# Designing a nanobody against an SCP domain from Digenea

A glutamate projects from a helix of the SCP domain-containing protein from Digenea, providing the starting nanobody with its only salt bridge. Beside it lie a strand and several loops, which the binder approaches mainly through its third variable loop, CDR3.

Target sequence: MYDRRLNEDAINAHNEYRKVHGCPALTLDNKLAEGAQKYAERLAQLRKLIHSDSKEYGENLATSISSQKATLTGSDASKMWYDEIKLHDFRGEFNEKSGHFTQLIWKSTVKAGFGVASTKDGHQVFVVGRYMPPGNMLGEFFKNVPPVLTAGAAQFNPKHILPTRPRPKIIMHGNFRRKRERHTAPSIAIV

Starting nanobody: QVQLVESGGGSVQPGESLRLSCQASGRSFSSITMAWYRQAPGKQRELVARITSGGRTNYGDSAWGRFTISRDNTRNTVYLQMTSLNVEDTAVYYCNGNELLLGRSSARVQYWGRGTQVTVSS

Folding the sequences together gives this model.
């Protein structure tokens, strides 16, 4: 199946960030969550960051490696992905360094599901997020990645705000780097 | 792959100073954002300080004004200089790294060390 607490944490965190950008809330999709869970287990078995080959969904990846027991919550992974906002250019240009953030807030994405798995020795954990419809489509960033709403937005200086924990993974499903096919390259994130 | 090993912890009296070191091995960490976290008994792990690959720093509320993070990319080492220590600074201090791996497999990756104990007691 899938981890219910991980998915609730991730969906809630995603929806808090999406609200700040004026994007509709995501709903949990069981099929996406089951697929993400199976893939997280595969990544943990392989101990590798590899994207799945599907173009049917967007995909974000995160891993944490620890000398002791590794942990990574849904809200931790979400913050790792969201914090790429600091590198994003809202004028619509694709930037591989912010691809996890842009998928997270992609306005037309409506469903998500998440998986989590640890390696057998417990020293590494993988989190996989999957999104439908996929985000990060070249030519569509301006309309799907709005900046933080100015009306009613809280004012604060995020330069001293540290992520509780990073990270991410990404993938660029349907993402092109500068033109439709060549520049909207997905997420080759990996993985 | 990067492995992080902390050192420099120990017991000190209130008001004293201590310098922690974190050695990275496996490969150069010059492109990695490094940080110190701490966890006191019964509390959640909290950020103490962070330093980007370019040298920009951020500090958690508990460290502000008293602690300094720095890095030496030629030695693959990050430091935490702690001054004016008090009993509330007693904790295990953890070294952390964070990076985005680009290329065929783009991913956010973080690394944690084992921690080093700092004890401040009169």
């Amino acid at each position: 199946m899938y981890d219910r607490r991980l998915n609730e944490d991730a969906i809630n965190a995603h929806n808090e960030y999406r609200k700040v950008h004026g994007c509709p809330a995501l709903t949990l999709d069981n099929k996406l969550a089951e697929g993400a869970q199976k893939y997280a287990e595969r990544l943990a078995q392989l101990r590798k960051l590899i994207h799945s080959d599907s173009k049917e969904y967007g995909e974000n990846l995160a891993t944490s490696i620890s000398s002791q027991k590794a942990t990574l919550t849904g809200s931790d992974a979400s913050k790792m992905w969201y914090d790429e906002i600091k590198l994003h250019d809202f004028r619509g240009e694709f930037n591989e360094k912010s691809g996890h953030f842009t998928q997270l807030i992609w306005k037309s994405t409506v469903k998500a599901g998440f998986g989590v798995a640890s390696t057998k020795d417990g020293h590494q954990v993988f989190v996989v997020g999957r999104y439908m419809p996929p985000g990060n489509m070249l030519g569509e960033f301006f309309k799907n990645v709005p900046p933080v709403l100015t009306a009613g937005a809280a004012q604060f200086n995020p330069k001293h705000i540290l992520p509780t924990r990073p990270r991410p993974k990404i993938i660029m499903h349907g993402n092109f780097r500068r033109k439709r096919e060549r520049h909207t390259a997905p997420s080759i994130a990996i993985v | 792959q990067v492995q992080l090993v902390e050192s420099g912890g120990g017991s000190v009296q209130p008001g004293e100073s201590l310098r922690l070191s974190c050695q990275a091995s496996g490969r150069s960490f010059s492109s990695i954002t490094m940080a110190w976290y701490r966890q006191a008994p019964g509390k959640q792990r909290e950020l103490v300080a962070r330093i980007t690959s370019g040298g920009r720093t951020n500090y958690g509320d508990s460290a502000w004004g008293r602690f300094t993070i720095s890095r030496d990319n030629t030695r693959n080492t990050v430091y935490l200089q702690m001054t004016s220590l008090n009993v509330e600074d007693t904790a295990v201090y953890y070294c952390n790294g964070n990076e985005l791996l680009l290329g065929r497999s783009s991913a956010r990756v973080q690394y944690w060390g084992r921690g080093t104990q700092v004890t401040v007691s009169s």

Residues are numbered sequentially along each chain, not by an antibody scheme. Every structure here is predicted, and every change in binding is computed rather than measured.

That glutamate is target Glu84, paired with binder Arg108. The binder's backbone from Arg108 to Trp112 hydrogen-bonds with that of target Thr63, Ile65 and Ser67. Each variant is compared with the current lead, initially this starting design.

## Y111E

Binder Tyr111 rests against Ile65 on the target's strand. Can glutamate take its place?

Result: The modelled interface deteriorates sharply, and no reliable pose emerges. A charged carboxylate is probably a poor substitute for a ring covering a hydrophobic side chain.

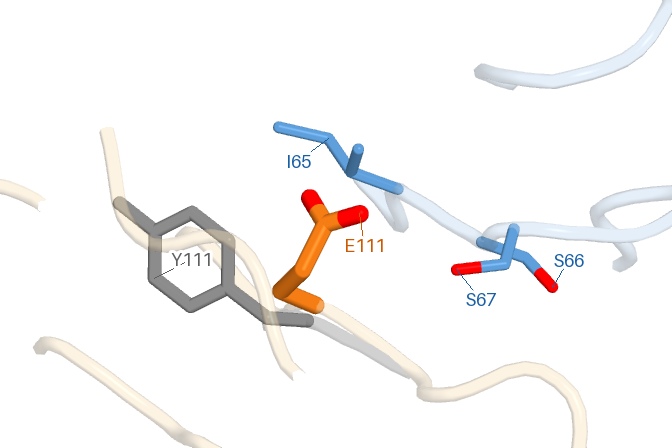
Y111E overlaid on the starting pose near target Ile65 and Ser66, with the old side chain gray, the new one orange and target residues blue. Throughout, dashed lines are the polar contacts of just the one model drawn; the text counts only contacts that most of the models share.

## L100F

Binder Leu100, in CDR3, lies against Lys97 in a target loop. What does phenylalanine do here?

Result: The modelled interface deteriorates greatly, leaving the binder's position uncertain. Both residues are hydrophobic, so the ring's size or rigidity may be the problem.

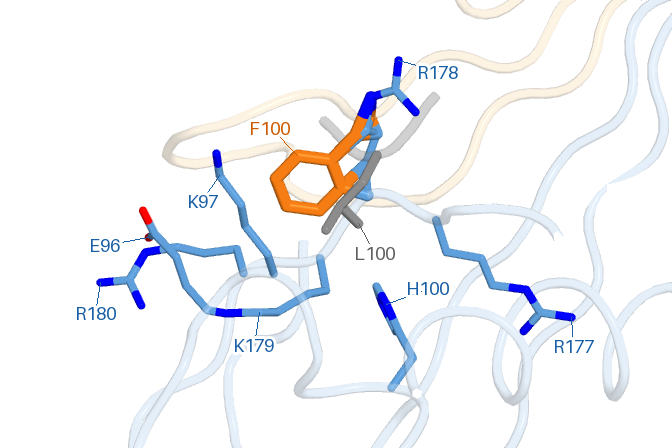
L100F near target Glu96, Lys97 and His100.

## S105K

Binder Ser105, also in CDR3, hydrogen-bonds to the backbone of target Leu49. How does a long, positive lysine compare?

Result: The modelled interface deteriorates, with no dependable pose. Lysine may be too large for a position so close to the target's backbone.

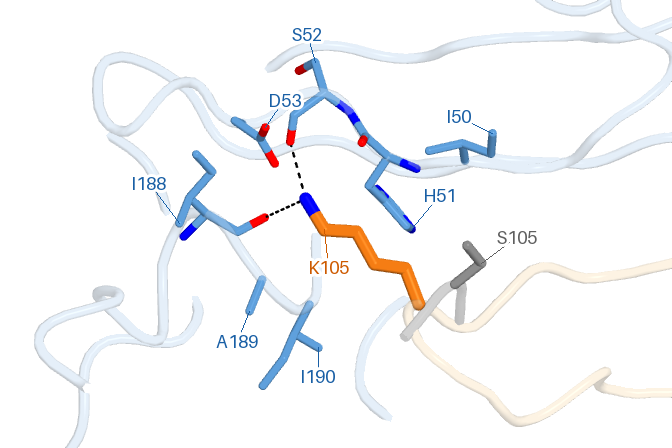
S105K beside target Ile50, His51 and Ser52.

## S105R, A107L and Y111R

Binder Ser105 and Ala107 both contact target Leu49, while Tyr111 covers target Ile65. What follows from two arginines and a leucine?

Result: A steep deterioration leaves the modelled interface without a settled arrangement. Crowding near Leu49 or charge against Ile65 could be responsible, but the changes cannot be separated.

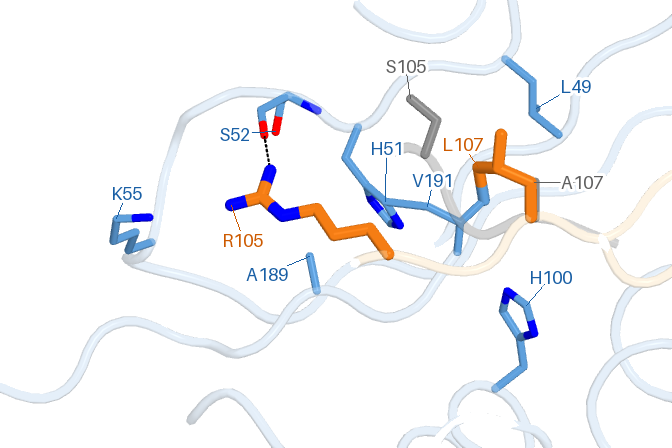
A107L and S105R near target Leu49 and His51.

## S105G

Glycine removes the side chain from binder Ser105, the hydrogen-bond partner of target Leu49. How does the loop respond?

Result: The modelled interface improves, and this variant becomes the current lead. The pose shifts, Gly105 only grazes target Leu49, Ile50, His51 and Leu61, and binder Arg104 gains a backbone-to-backbone hydrogen bond with target His51. Glycine's small size and flexibility probably let the neighbouring backbone settle against the target.

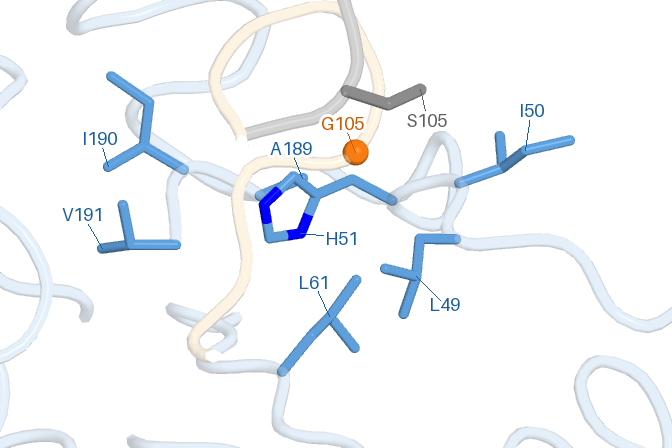
S105G among target Leu49, Ile50, His51 and Leu61.

## L100F, G105S and Y111H

Binder Leu100 contacts target Lys97, Gly105 skims the Leu49 loop, and Tyr111 meets Ile65. What happens with phenylalanine, serine and histidine, respectively?

Result: The modelled interface deteriorates badly, with no trustworthy pose. L100F was already harmful alone and G105S undoes the earlier gain, so histidine's own effect is unknown.

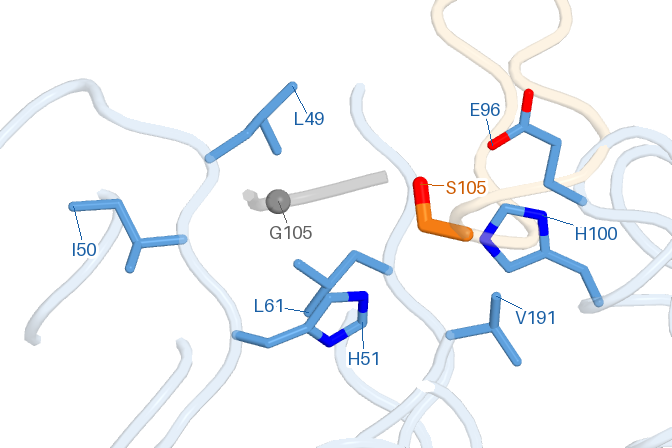
G105S overlaid on the current lead's pose, near target Leu49, Ile50 and His51.

## G54D, L102P and V109I

Binder Gly54, in CDR2, has no consistent target contact. In CDR3, Leu102 rests on target Glu96 and Val109 on target Thr63. How do aspartate, proline and isoleucine fare?

Result: Together they make the modelled interface deteriorate severely, and the binder cannot be placed reliably. Proline may distort CDR3, though none of the changes is isolated.

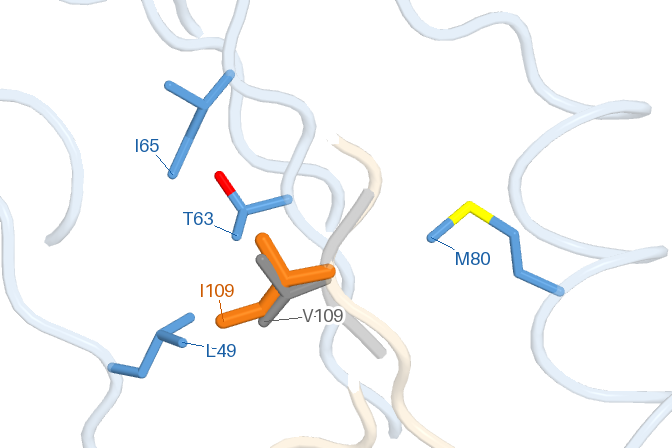
V109I overlaid on the current lead's pose, near target Thr63 and Ile65.

## R104H

Binder Arg104 bonds with target His51 through the backbone of both. Does it matter if its side chain becomes histidine?

Result: The modelled interface deteriorates by a wide margin. The pose moves, and His104 merely brushes target His51 without the hydrogen bond. Histidine has the same backbone atoms, so the side chain seems to influence how the loop sits.

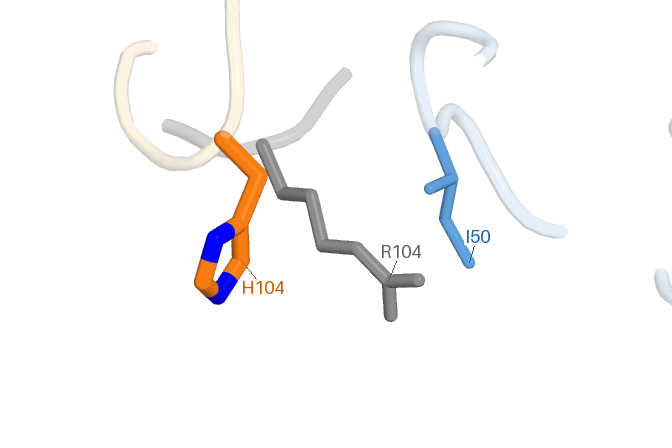
R104H beside target Ile50.

## G105I, S106V and V109L

Binder Gly105 skims the target's Leu49 loop, the backbone of Ser106 bonds to target His51 and His100, and Val109 touches Thr63. What do larger hydrophobic residues bring?

Result: The modelled interface deteriorates heavily and yields no convincing pose. Branched residues at 105 and 106 might restrict the backbone, but any of the changes could contribute.

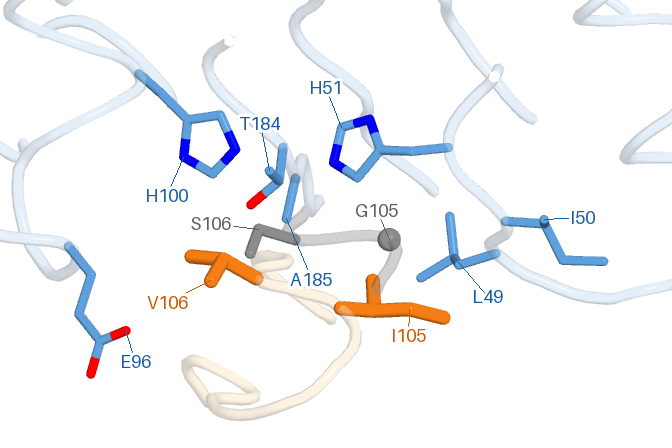
S106V and G105I near target Leu49, His51 and His100.

## N98M, G105E and Q110P

Binder Asn98 grazes target Met80, and Gly105 the Leu49 loop. Binder Gln110 pairs its backbone with target Thr63 and Ile65. How does the trio of methionine, glutamate and proline perform?

Result: Deterioration of the modelled interface is severe, and the pose is unresolved. Proline lacks the amide hydrogen needed for strand pairing, making it a suspect alongside the loss of glycine.

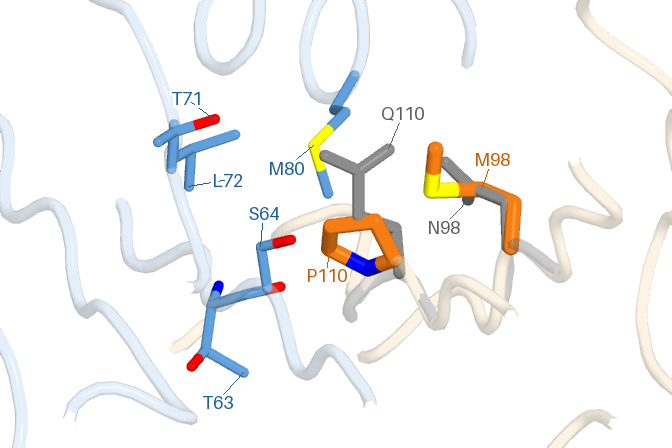
Q110P and N98M overlaid on the current lead's pose, near target Thr63, Ser64 and Met80.

## N98R, S106A and Y111F

Binder Asn98 lies at the edge of target Met80, Ser106 by His51 and His100, and Tyr111 on Ile65. What comes of adding an arginine and removing two hydroxyls?

Result: The modelled interface deteriorates markedly, without a credible pose. Alanine and phenylalanine could in principle keep the backbone bonds and ring packing, so the contacts leave this unexplained.

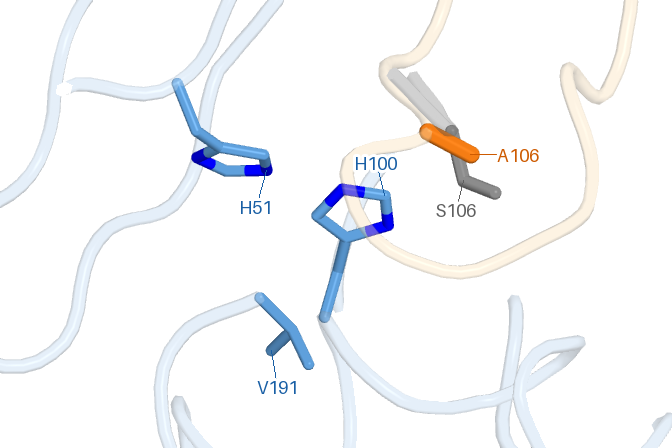
S106A near target His51 and His100.

## L100V, L101F and G105V

Binder Leu100 meets target Lys97, while Leu101 and Gly105 lightly touch target Leu49. What is the effect of two valines and a phenylalanine?

Result: A large deterioration of the modelled interface follows, with no stable placement. Valine at 105 may cost the freedom glycine gave, although the other changes could matter too.

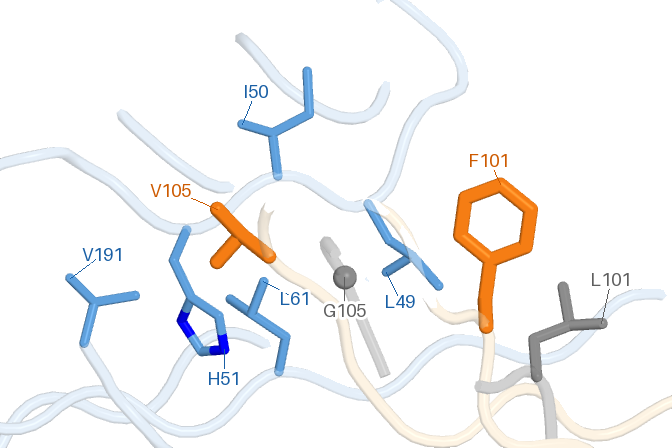
G105V and L101F near target Leu49, Ile50 and Leu61.

## L102H

Binder Leu102 leans on target Glu96. Is histidine a match for this acidic neighbour?

Result: The modelled interface deteriorates strongly, and no clear pose remains. Histidine is often uncharged, and its polar ring may not reproduce leucine's packing along the glutamate's carbon chain.

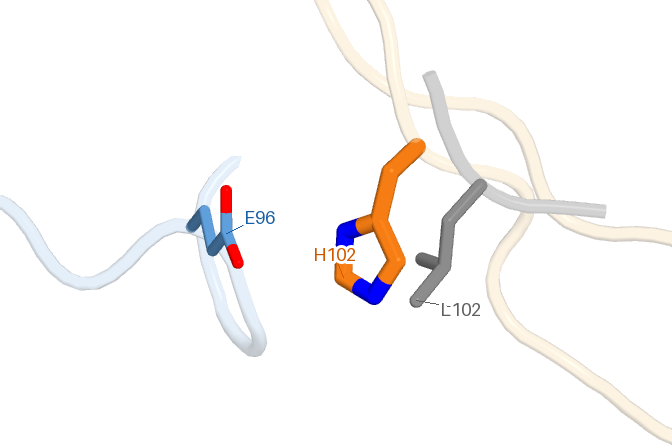
L102H beside target Glu96.

## Q110W

Besides its backbone pairing, binder Gln110 hydrogen-bonds to target Ser64 and nestles against Ser64 and Met80. What does tryptophan make of this spot?

Result: The modelled interface deteriorates. Trp110 keeps the pairing and packing and also reaches target Leu72 and Asp76, but loses the bond to Ser64. The extra contact apparently fails to offset that loss or the ring's bulk.

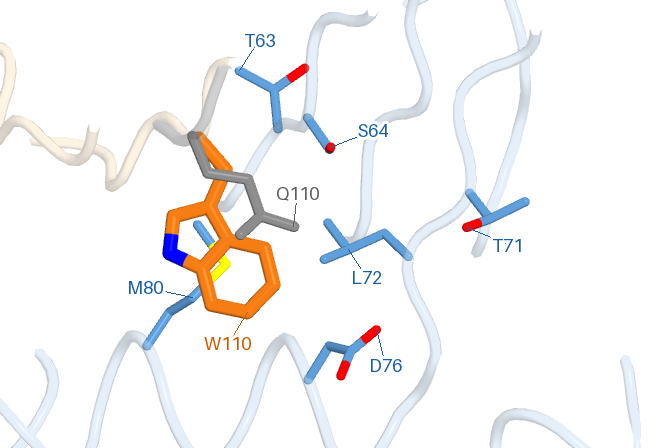
Q110W among target Ser64, Leu72, Asp76 and Met80.

## A107T

Binder Ala107 sits against target Leu49 and Leu61. How does the slightly larger threonine fit?

Result: The modelled interface deteriorates drastically, leaving the pose in doubt. The space between these leucines probably has little room for a branched, polar side chain.

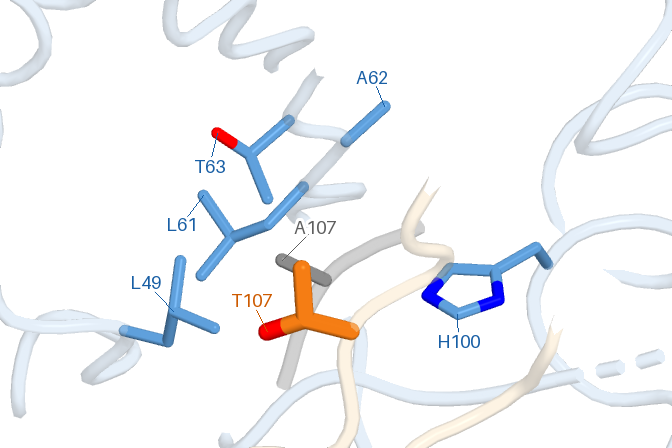
A107T near target Leu49, Leu61 and Thr63.

## L101V, L102F and Y111F

Binder Leu101 brushes target Leu49, Leu102 contacts Glu96, and Tyr111 covers Ile65. What happens when all change shape but are hydrophobic?

Result: The modelled interface deteriorates substantially, with no well-defined pose. Shape may matter as much as hydrophobicity, but no single change can be blamed.

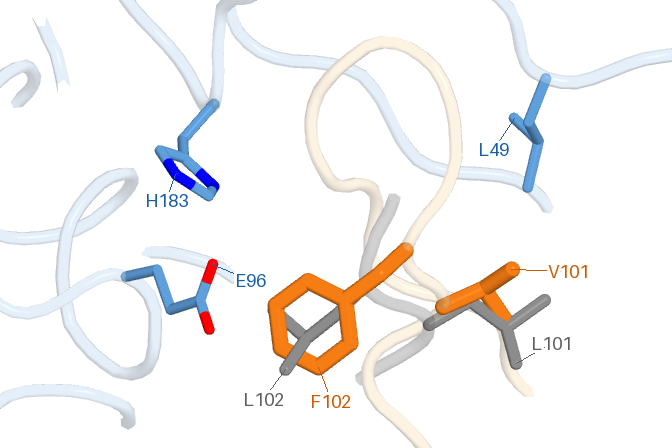
L102F and L101V near target Leu49 and Glu96.

## N58T, S106Y and Q110S

In the current lead, binder Asn58 in CDR2 has no lasting target contact. Ser106 bonds to target His51 and His100, and Gln110 lies along the target's strand by Ser64 and Met80. How do threonine, tyrosine and serine work together?

Result: The modelled interface improves, and all three changes are carried forward. In a shifted pose, Tyr106 keeps the bond to target His51, packs against Glu96, Gly99 and His100, and hydrogen-bonds to the backbone of Glu96 and Gly99. Ser110 retains the pairing and packing without the Ser64 bond, and Thr58 remains out of steady contact. Tyrosine's new contacts are a plausible cause, though it is never tested alone.

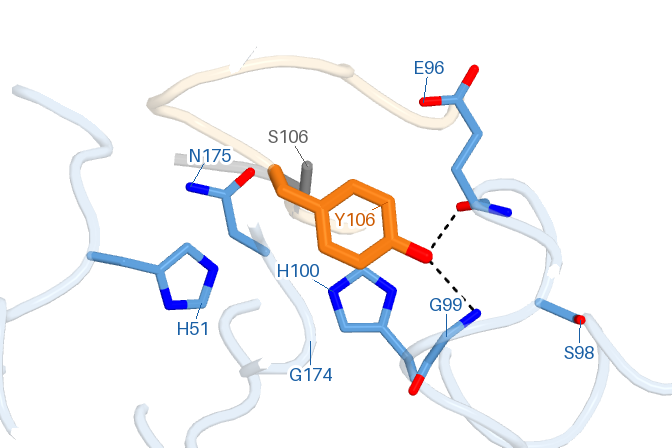
S106Y among target His51, Glu96, Gly99 and His100.

## The resulting design

The best design overall combines N58T, S105G, S106Y and Q110S. Its modelled interface improves greatly on the start, and is predicted with moderate confidence.

Final sequence: QVQLVESGGGSVQPGESLRLSCQASGRSFSSITMAWYRQAPGKQRELVARITSGGRTTYGDSAWGRFTISRDNTRNTVYLQMTSLNVEDTAVYYCNGNELLLGRGYARVSYWGRGTQVTVSS

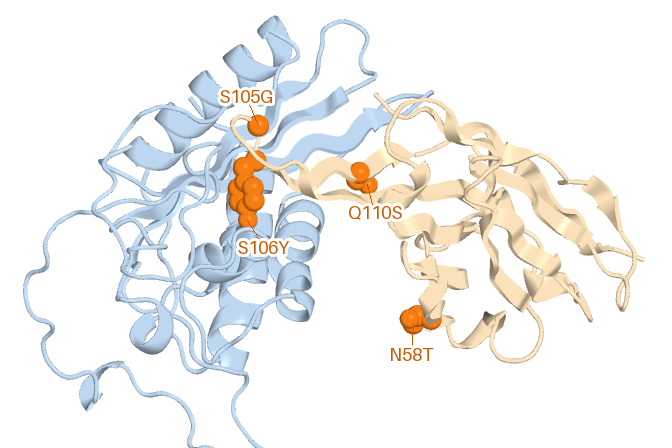
The whole final complex, with the target pale blue, the binder pale orange and side chains that differ from the start as orange spheres.

## What this target wants from a binder

The predictions favor a binder whose residues 108 to 112 pair their backbone with the target from Leu61 to Ser67. Binder Arg108, never varied, forms the salt bridge with target Glu84 and packs against Met80, Trp81 and His100. Val109 covers target Thr63, and Tyr111 supplies a ring over Ile65. Position 110 accepts glutamine or, with accompanying changes, serine.

Near the target's Leu49 and His51, the predictions favor arginine at binder position 104, glycine at 105 and a small alanine at 107. Toward target Glu96 and Lys97, they favor leucines at 100 and 102 and, more tentatively, tyrosine at 106.

They argue against bulk at 105 and 110, threonine at 107, glutamate at 111, phenylalanine at 100, and histidine at 102 or 104. Proline within the paired strand is also a likely liability.